The target is a DUF5082 domain-containing protein.

Target sequence: MSLSEMLHHLHMGIENKRAEFDEMISRLKTAKSNIRTEQDLAQSDIKEIKKPALDSSWKGERGTDFHRHRKDAYSVMHDVVNNEYEKYITEIDQKILHFELKKMELAVASNFAGRAQDVMEKGEDFAKDVKHLIERGWKAL

Starting binder sequence: MVAERLRELRRRFREFIRRNRELAERFSAARDGDGEAVDELYEEAYPLYSLIGPLAAAFAEARRRLDE

Computed backbone of the complex, before any changes:
């Protein structure tokens, strides 16, 4: 296998991996959007805990306890909707960033491998150095 | 997926909201001095509100599985 053919195979392998990362990122962005939609719906839902409004006829220990239970339930679910949902989003954003950074590492390698003819025109020693560098970067992934 | 799990948990939450509204409306309809009616409504309310803690925990558990 010639050096030119080896650079071509590396380029194809790198491009396939970049496409895999694109698909993972796309799925994560869709999941994030779906979770944001659920968060918006849940933020509307928690407001319904307080309805109907309790009027002055809700007096005494039982009425006070019922009102307190509604407030406690609202507080618990408000925390879930605003904190637990944000934790989901943060974790997804971290995974997206991870794959975006992997893509950026491969983009440099792909540019060199995709320009195999230009690399070979600069000399066999240069082309071997480029191949070695690409392979080290690929193994580090 | 995580969104599907959150949607299922939100369905359980919406059922809580429906039952909560029903109880509040019945509580509002109860008259002063009808202690038996109020006590009955309170007995129904206790099990309902005890579900909130486990529901919140289910949301937290679903998030931890995202890391796995």

All structures and binding effects described here are predicted by computation, and none has been measured.

What happens when the starting binder, our first baseline, takes Phe16Met + Tyr49His?

Result: The pair is predicted to weaken binding greatly, and no reliable complex emerges. In the baseline, Phe16 on the binder's first helix packs against the target's Ile49 and Ala73, while Tyr49 on its second helix lies against the target's Phe66, His69 and Arg70. Flexible methionine and smaller, more polar histidine may cover these surfaces poorly, but either could be responsible.

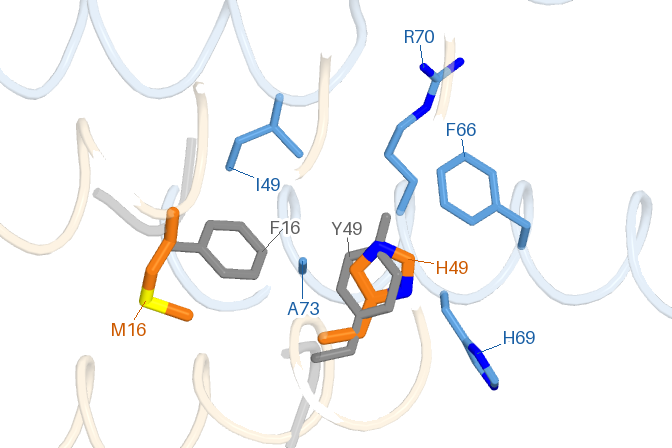
Phe16Met + Tyr49His near target Ile49, Phe66, His69, Arg70 and Ala73, with old side chains in gray, new ones in orange and target residues in blue. These views use one predicted model apiece and draw its polar contacts as dashes; the discussion ignores those that don't recur across predictions.

How does the binder fare with Val38Ile + Ile52Phe?

Result: A large loss of binding is predicted, again without a trustworthy pose. Both positions are on the binder's second helix, where Val38 touches the target's Arg62 and Ile52 fits against its Ala73, Val76 and Met77. Both substitutions add bulk. A rigid ring may not fit where isoleucine sits, although this variant cannot separate the two effects.

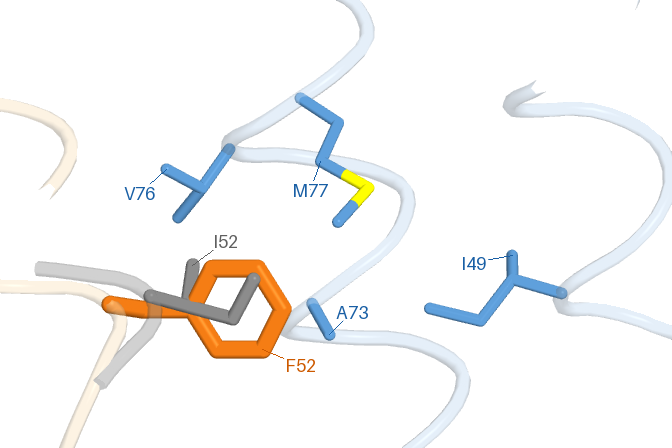
Ile52Phe beside target Ile49, Ala73, Val76 and Met77.

What does Phe16Asn do on its own?

Result: It is predicted to be strongly deleterious, and the binder has no dependable placement. Asparagine offers a small polar amide to the target's nonpolar Ile49 and Ala73. Since nothing else changes, we can infer that this patch needs the size and hydrophobic surface of phenylalanine, which also fits the earlier result with methionine.

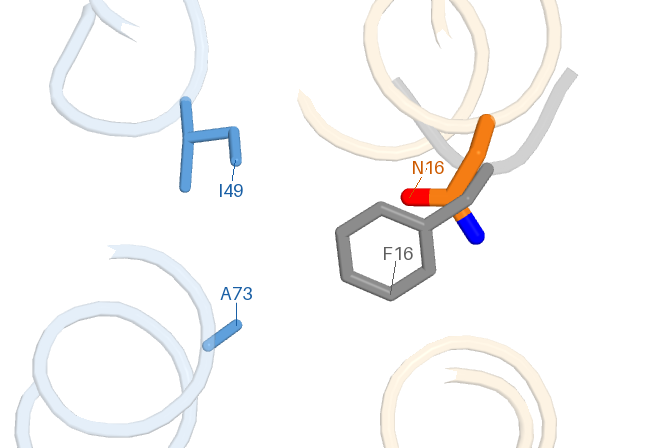
Phe16Asn beside target Ile49 and Ala73.

Now take Tyr46Glu, on the binder's second helix. What would you expect?

Result: The substitution is predicted to be neutral. Tyr46 has no consistent contact with the target, and glutamate only grazes the target's His69. Some contacts with target Trp58 and Phe66 disappear elsewhere, without evident cost. A position at the margin of the interface can apparently absorb a sharp change in chemistry.

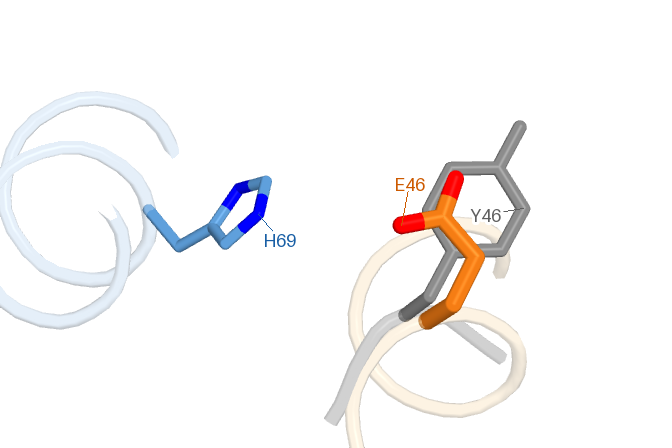
Tyr46Glu beside target His69.

What follows from Arg10Ala + Asp39Glu?

Result: Together they are predicted to weaken binding. Arg10, on the binder's first helix, forms salt bridges with the target's Glu38 and Asp45 and packs against its Leu41 and Ala42. Alanine retains only a faint touch on Glu38. On the second helix, Glu39 preserves the salt bridge that Asp39 makes with target Arg62. Losing the arginine, which supplies both charge and packing, is therefore the likelier cause.

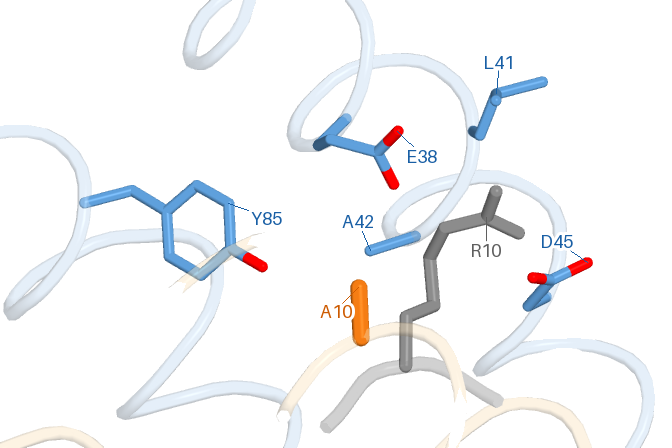
Arg10Ala among target Glu38, Leu41, Ala42, Asp45 and Tyr85.

And what of Arg7Tyr + Asp32Glu?

Result: This variant is also predicted to be deleterious. Tyrosine at position 7 of the binder's first helix still packs against target Glu38, but makes no polar bond in place of arginine's salt bridge. In the loop between the binder's helices, residue 32 only brushes target Ser57 before and after. Contacts with target Trp58, Arg62 and Arg70 are lost elsewhere, so the cost cannot be pinned on the salt bridge.

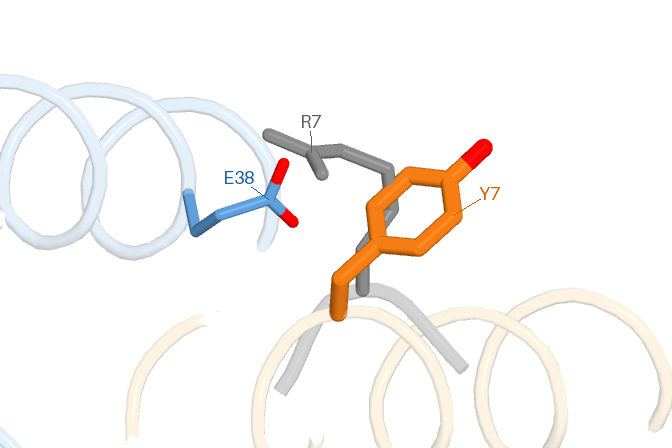
Arg7Tyr beside target Glu38.

How does the first helix respond to Asn20Ile + Glu25Val?

Result: Predicted binding is about unchanged. The binder's Asn20 hydrogen-bonds to the backbone of target Ile49 and touches target Arg70. Isoleucine gives up the bond but packs against both residues, perhaps an even trade. Valine at position 25 rests on target Pro52, just as glutamate does.

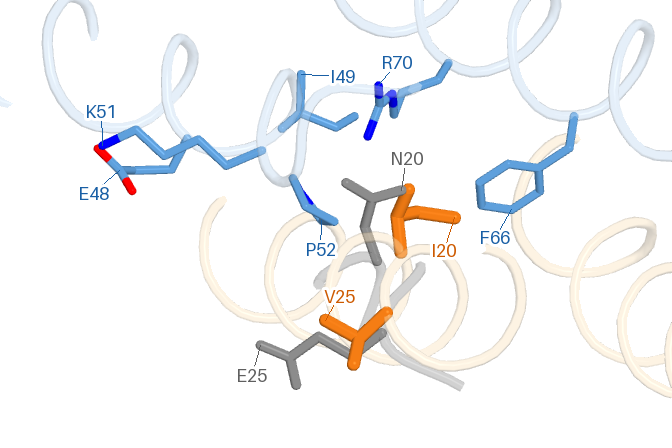
Asn20Ile + Glu25Val near target Glu48, Ile49, Lys51, Pro52, Phe66 and Arg70.

What is the effect of Ser28Asn + Glu68Gln?

Result: The pair is predicted to strengthen binding, and it becomes the baseline. Ser28, near the end of the binder's first helix, hydrogen-bonds to target Trp58. Asparagine instead bonds to the backbone of Ala53 and Asp55 in the target's loop and packs against Leu54 and Asp55. The binder's Phe27 also trades target Trp58 and Arg62 for Leu54 and Lys59.

An amide can both donate and accept hydrogen bonds, which suits exposed loop backbone. The binder's terminal residue 68 has no lasting target contact in either form, so Asn28 is the more plausible source of the gain.

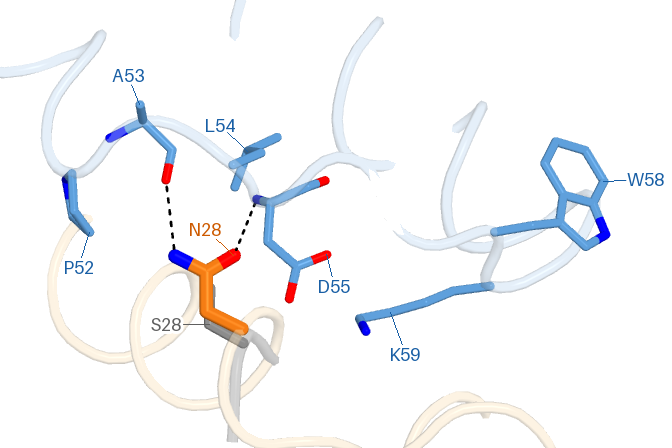
Ser28Asn beside target Pro52, Ala53, Leu54, Asp55, Trp58 and Lys59.

From this baseline, where does Asn20Gln + Arg31Pro take us?

Result: These substitutions are predicted to be beneficial, and both are carried forward. Glutamine is one carbon longer than asparagine and bonds to the backbone of target Lys51 as well as Ile49. In the binder's loop, Arg31 has no stable contact and proline only skims target Lys59, but nearby Gly33 gains a backbone-to-backbone hydrogen bond with target Trp58. The binder's Asp39 loses its salt bridge to target Arg62. The gain could come from the longer amide, a loop stiffened by proline, or both.

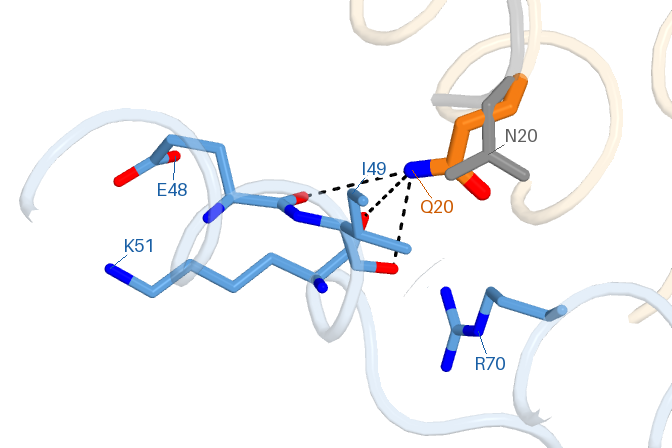
Asn20Gln beside target Glu48, Ile49, Lys51 and Arg70.

What should we expect from Phe13Asp + Ala30Glu?

Result: Binding is predicted to weaken sharply. Phe13, midway along the binder's first helix, packs against the target's Asp45, Ile46, Ile49 and Met77, whereas aspartate reaches only Met77. It also brings a negative charge to a largely nonpolar site bordered by an acid, probably a poor match. The binder's loop may contribute too, since Glu30 lacks the hydrogen bond involving the backbone that links Ala30 to target Lys59.

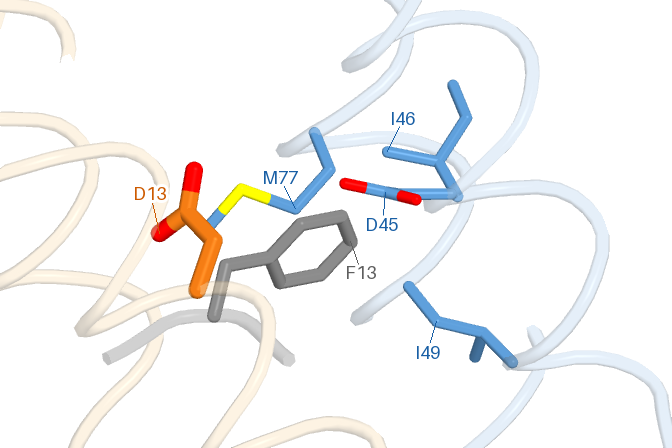
Phe13Asp among target Asp45, Ile46, Ile49 and Met77.

What does Glu25Ile alone do?

Result: It is predicted to have no appreciable effect on binding. Isoleucine leans on the target's Pro52, as glutamate and valine do at this binder position. The contact seems to need only some side-chain surface, whether charged or hydrophobic.

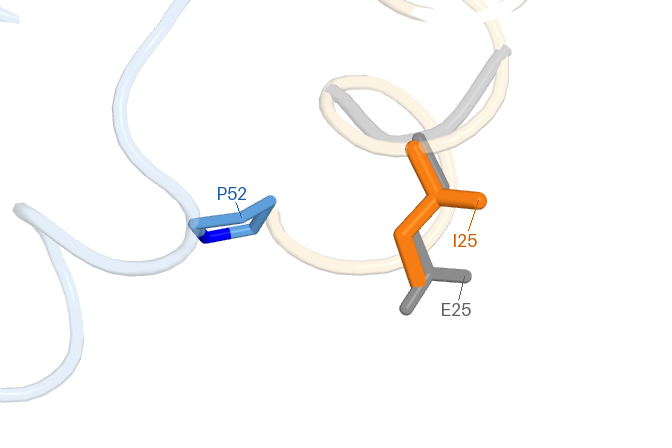
Glu25Ile beside target Pro52.

Back near the start of the first helix, how does Arg7Thr fare?

Result: The prediction is neutral. Threonine's hydroxyl forms a hydrogen bond with target Glu38, replacing arginine's salt bridge and packing. The binder evidently does not need a positive charge here. The earlier tyrosine variant may have suffered from lacking any polar bond to Glu38, or from its accompanying loop substitution.

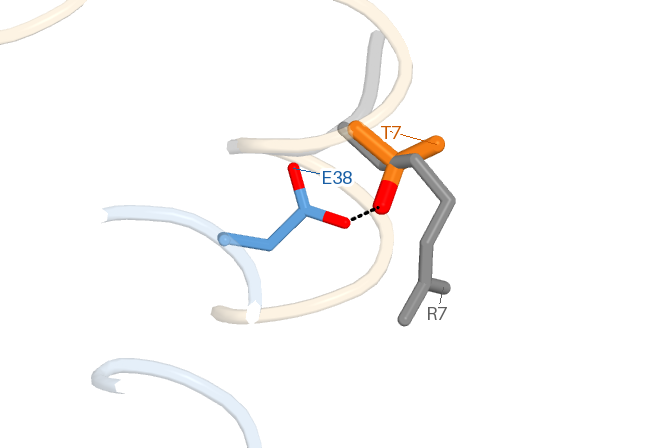
Arg7Thr beside target Glu38.

What comes of Gly33His + Ile52Trp?

Result: The combination is predicted to be severely deleterious. Histidine in the binder's loop loses the backbone bond between Gly33 and target Trp58, perhaps because it cannot adopt glycine's conformation. Tryptophan leaves the target's Ala73 and Met77, where Ile52 sits, and touches Val76 instead. The binder's Phe13 also loses target Asp45 and Ile49. Both variants with a ring at position 52 fare badly, which suggests limited room, though each carries another substitution.

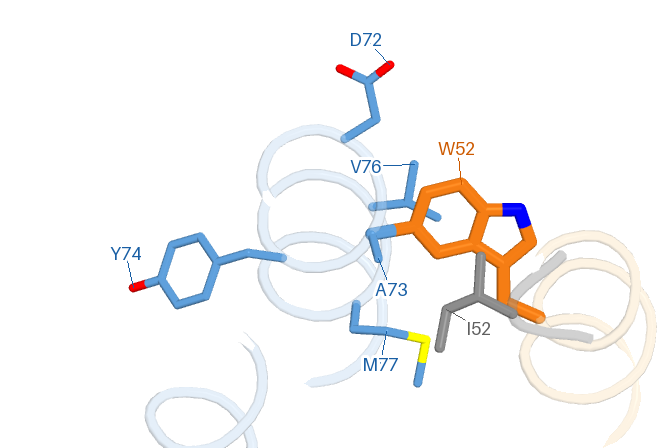
Ile52Trp near target Asp72, Ala73, Tyr74, Val76 and Met77.

Toward the end of the second helix, what does Arg63Met do?

Result: This substitution is predicted to strengthen binding and joins the baseline. The binder's Arg63 forms salt bridges with the target's Glu84 and Glu91 and packs against Tyr88, but it also lies close to the target's positively charged Lys87. Methionine gives up the salt bridges and settles against Glu84, Tyr85 and Tyr88. The binder's Asp67 also no longer sits near like-charged target Glu91.

Exposed salt bridges often contribute little, because water competes for the charges. Here, nonpolar packing against the tyrosines and relief from repulsion appear to be worth more.

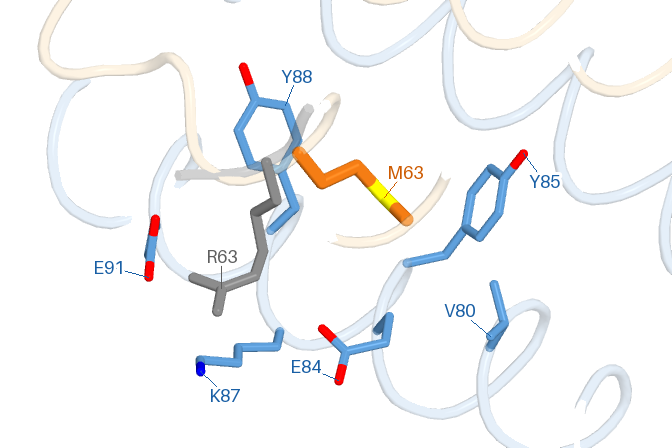
Arg63Met among target Val80, Glu84, Tyr85, Lys87, Tyr88 and Glu91.

How does the second helix take Tyr42Phe + Ala60Tyr?

Result: Predicted binding stays about level. Phe42 loses tyrosine's hydrogen bond to target His69, but keeps its packing on Arg62, Asp65 and His69 and adds Phe66. Where Ala60 scarcely reaches target Glu84, tyrosine packs against Val80 and Glu84 and hydrogen-bonds to target Asp79. The binder's Gln20, meanwhile, loses its bond to the backbone of target Lys51, so gains and losses may cancel.

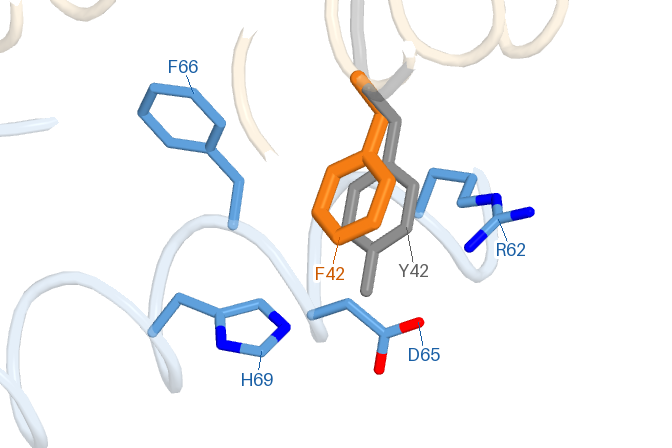
Tyr42Phe beside target Arg62, Asp65, Phe66 and His69.

What if the pairing is instead Ala60Tyr + Leu66Phe?

Result: This too is predicted to be neutral, and the baseline stands. Tyr60 makes the same contacts as in the previous variant. In the binder's tail, Leu66 touches the target's Tyr88 and Glu91, while phenylalanine reaches its Leu28, Tyr88, Ile92 and Lys95. The contacts do not explain why this broader coverage brings no gain.

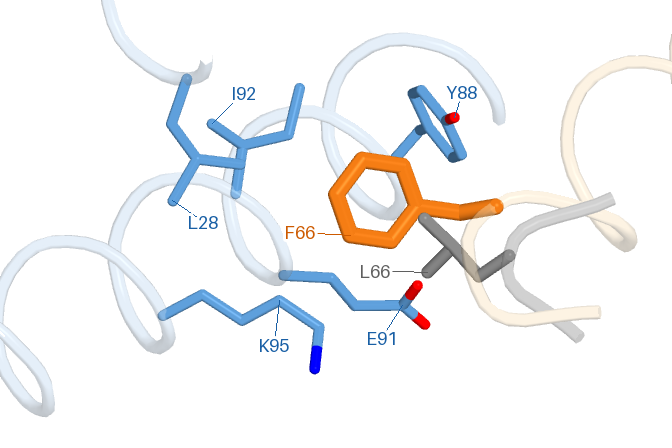
Leu66Phe among target Leu28, Tyr88, Glu91, Ile92 and Lys95.

What happens with Glu43Asp + Tyr49Phe?

Result: The pair is predicted to leave binding much as it is. Residue 43, on the binder's second helix, has no regular target contact as either acid. Phe49 packs against the target's Phe66, His69 and Arg70, as tyrosine does, so the hydroxyl seems dispensable. A six-membered ring may be what matters, although the earlier histidine variant cannot confirm this because it also replaced Phe16.

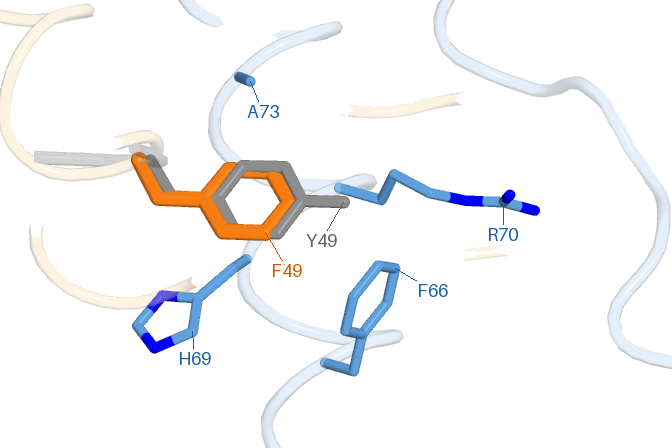
Tyr49Phe beside target Phe66, His69, Arg70 and Ala73.

The best design overall carries Asn20Gln + Ser28Asn + Arg31Pro + Arg63Met + Glu68Gln. It is predicted to bind far more strongly than the starting binder, and its interface is modelled with confidence.

Final binder sequence: MVAERLRELRRRFREFIRRQRELAERFNAAPDGDGEAVDELYEEAYPLYSLIGPLAAAFAEAMRRLDQ

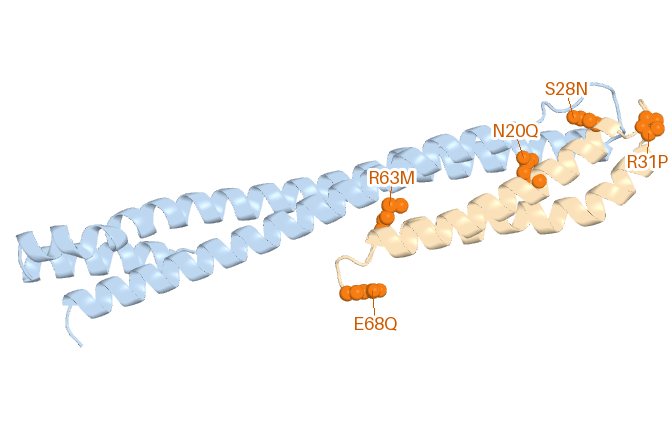
The whole final complex, with the target in pale blue, the binder in pale orange and side chains that differ from the start as orange spheres.

So what does this target want from a binder? The predictions favor a hydrophobic core in which the binder's Phe13, Phe16 and Ile52 cover the target's Ile46, Ile49, Ala73 and Met77, with the clearest evidence for Phe16. Beside it, tyrosine or phenylalanine at binder position 49 suits target Phe66, His69 and Arg70. Arg10 appears worth keeping for the target's Glu38 and Asp45, while methionine is favored over arginine at binder position 63, against target Tyr85 and Tyr88.

Along the target's loop, the favored designs offer amides that bond to its backbone, Gln20 and Asn28, and carry Pro31 and Gly33 in their own loop, though none of these was changed alone. Binder positions 25, 43, 46, 60 and 66 seem to tolerate the substitutions tried, and position 7 accepts arginine or threonine. The predictions argue against polar or charged residues at binder positions 13 and 16, aromatic bulk at 52, and removing the side chain of Arg10.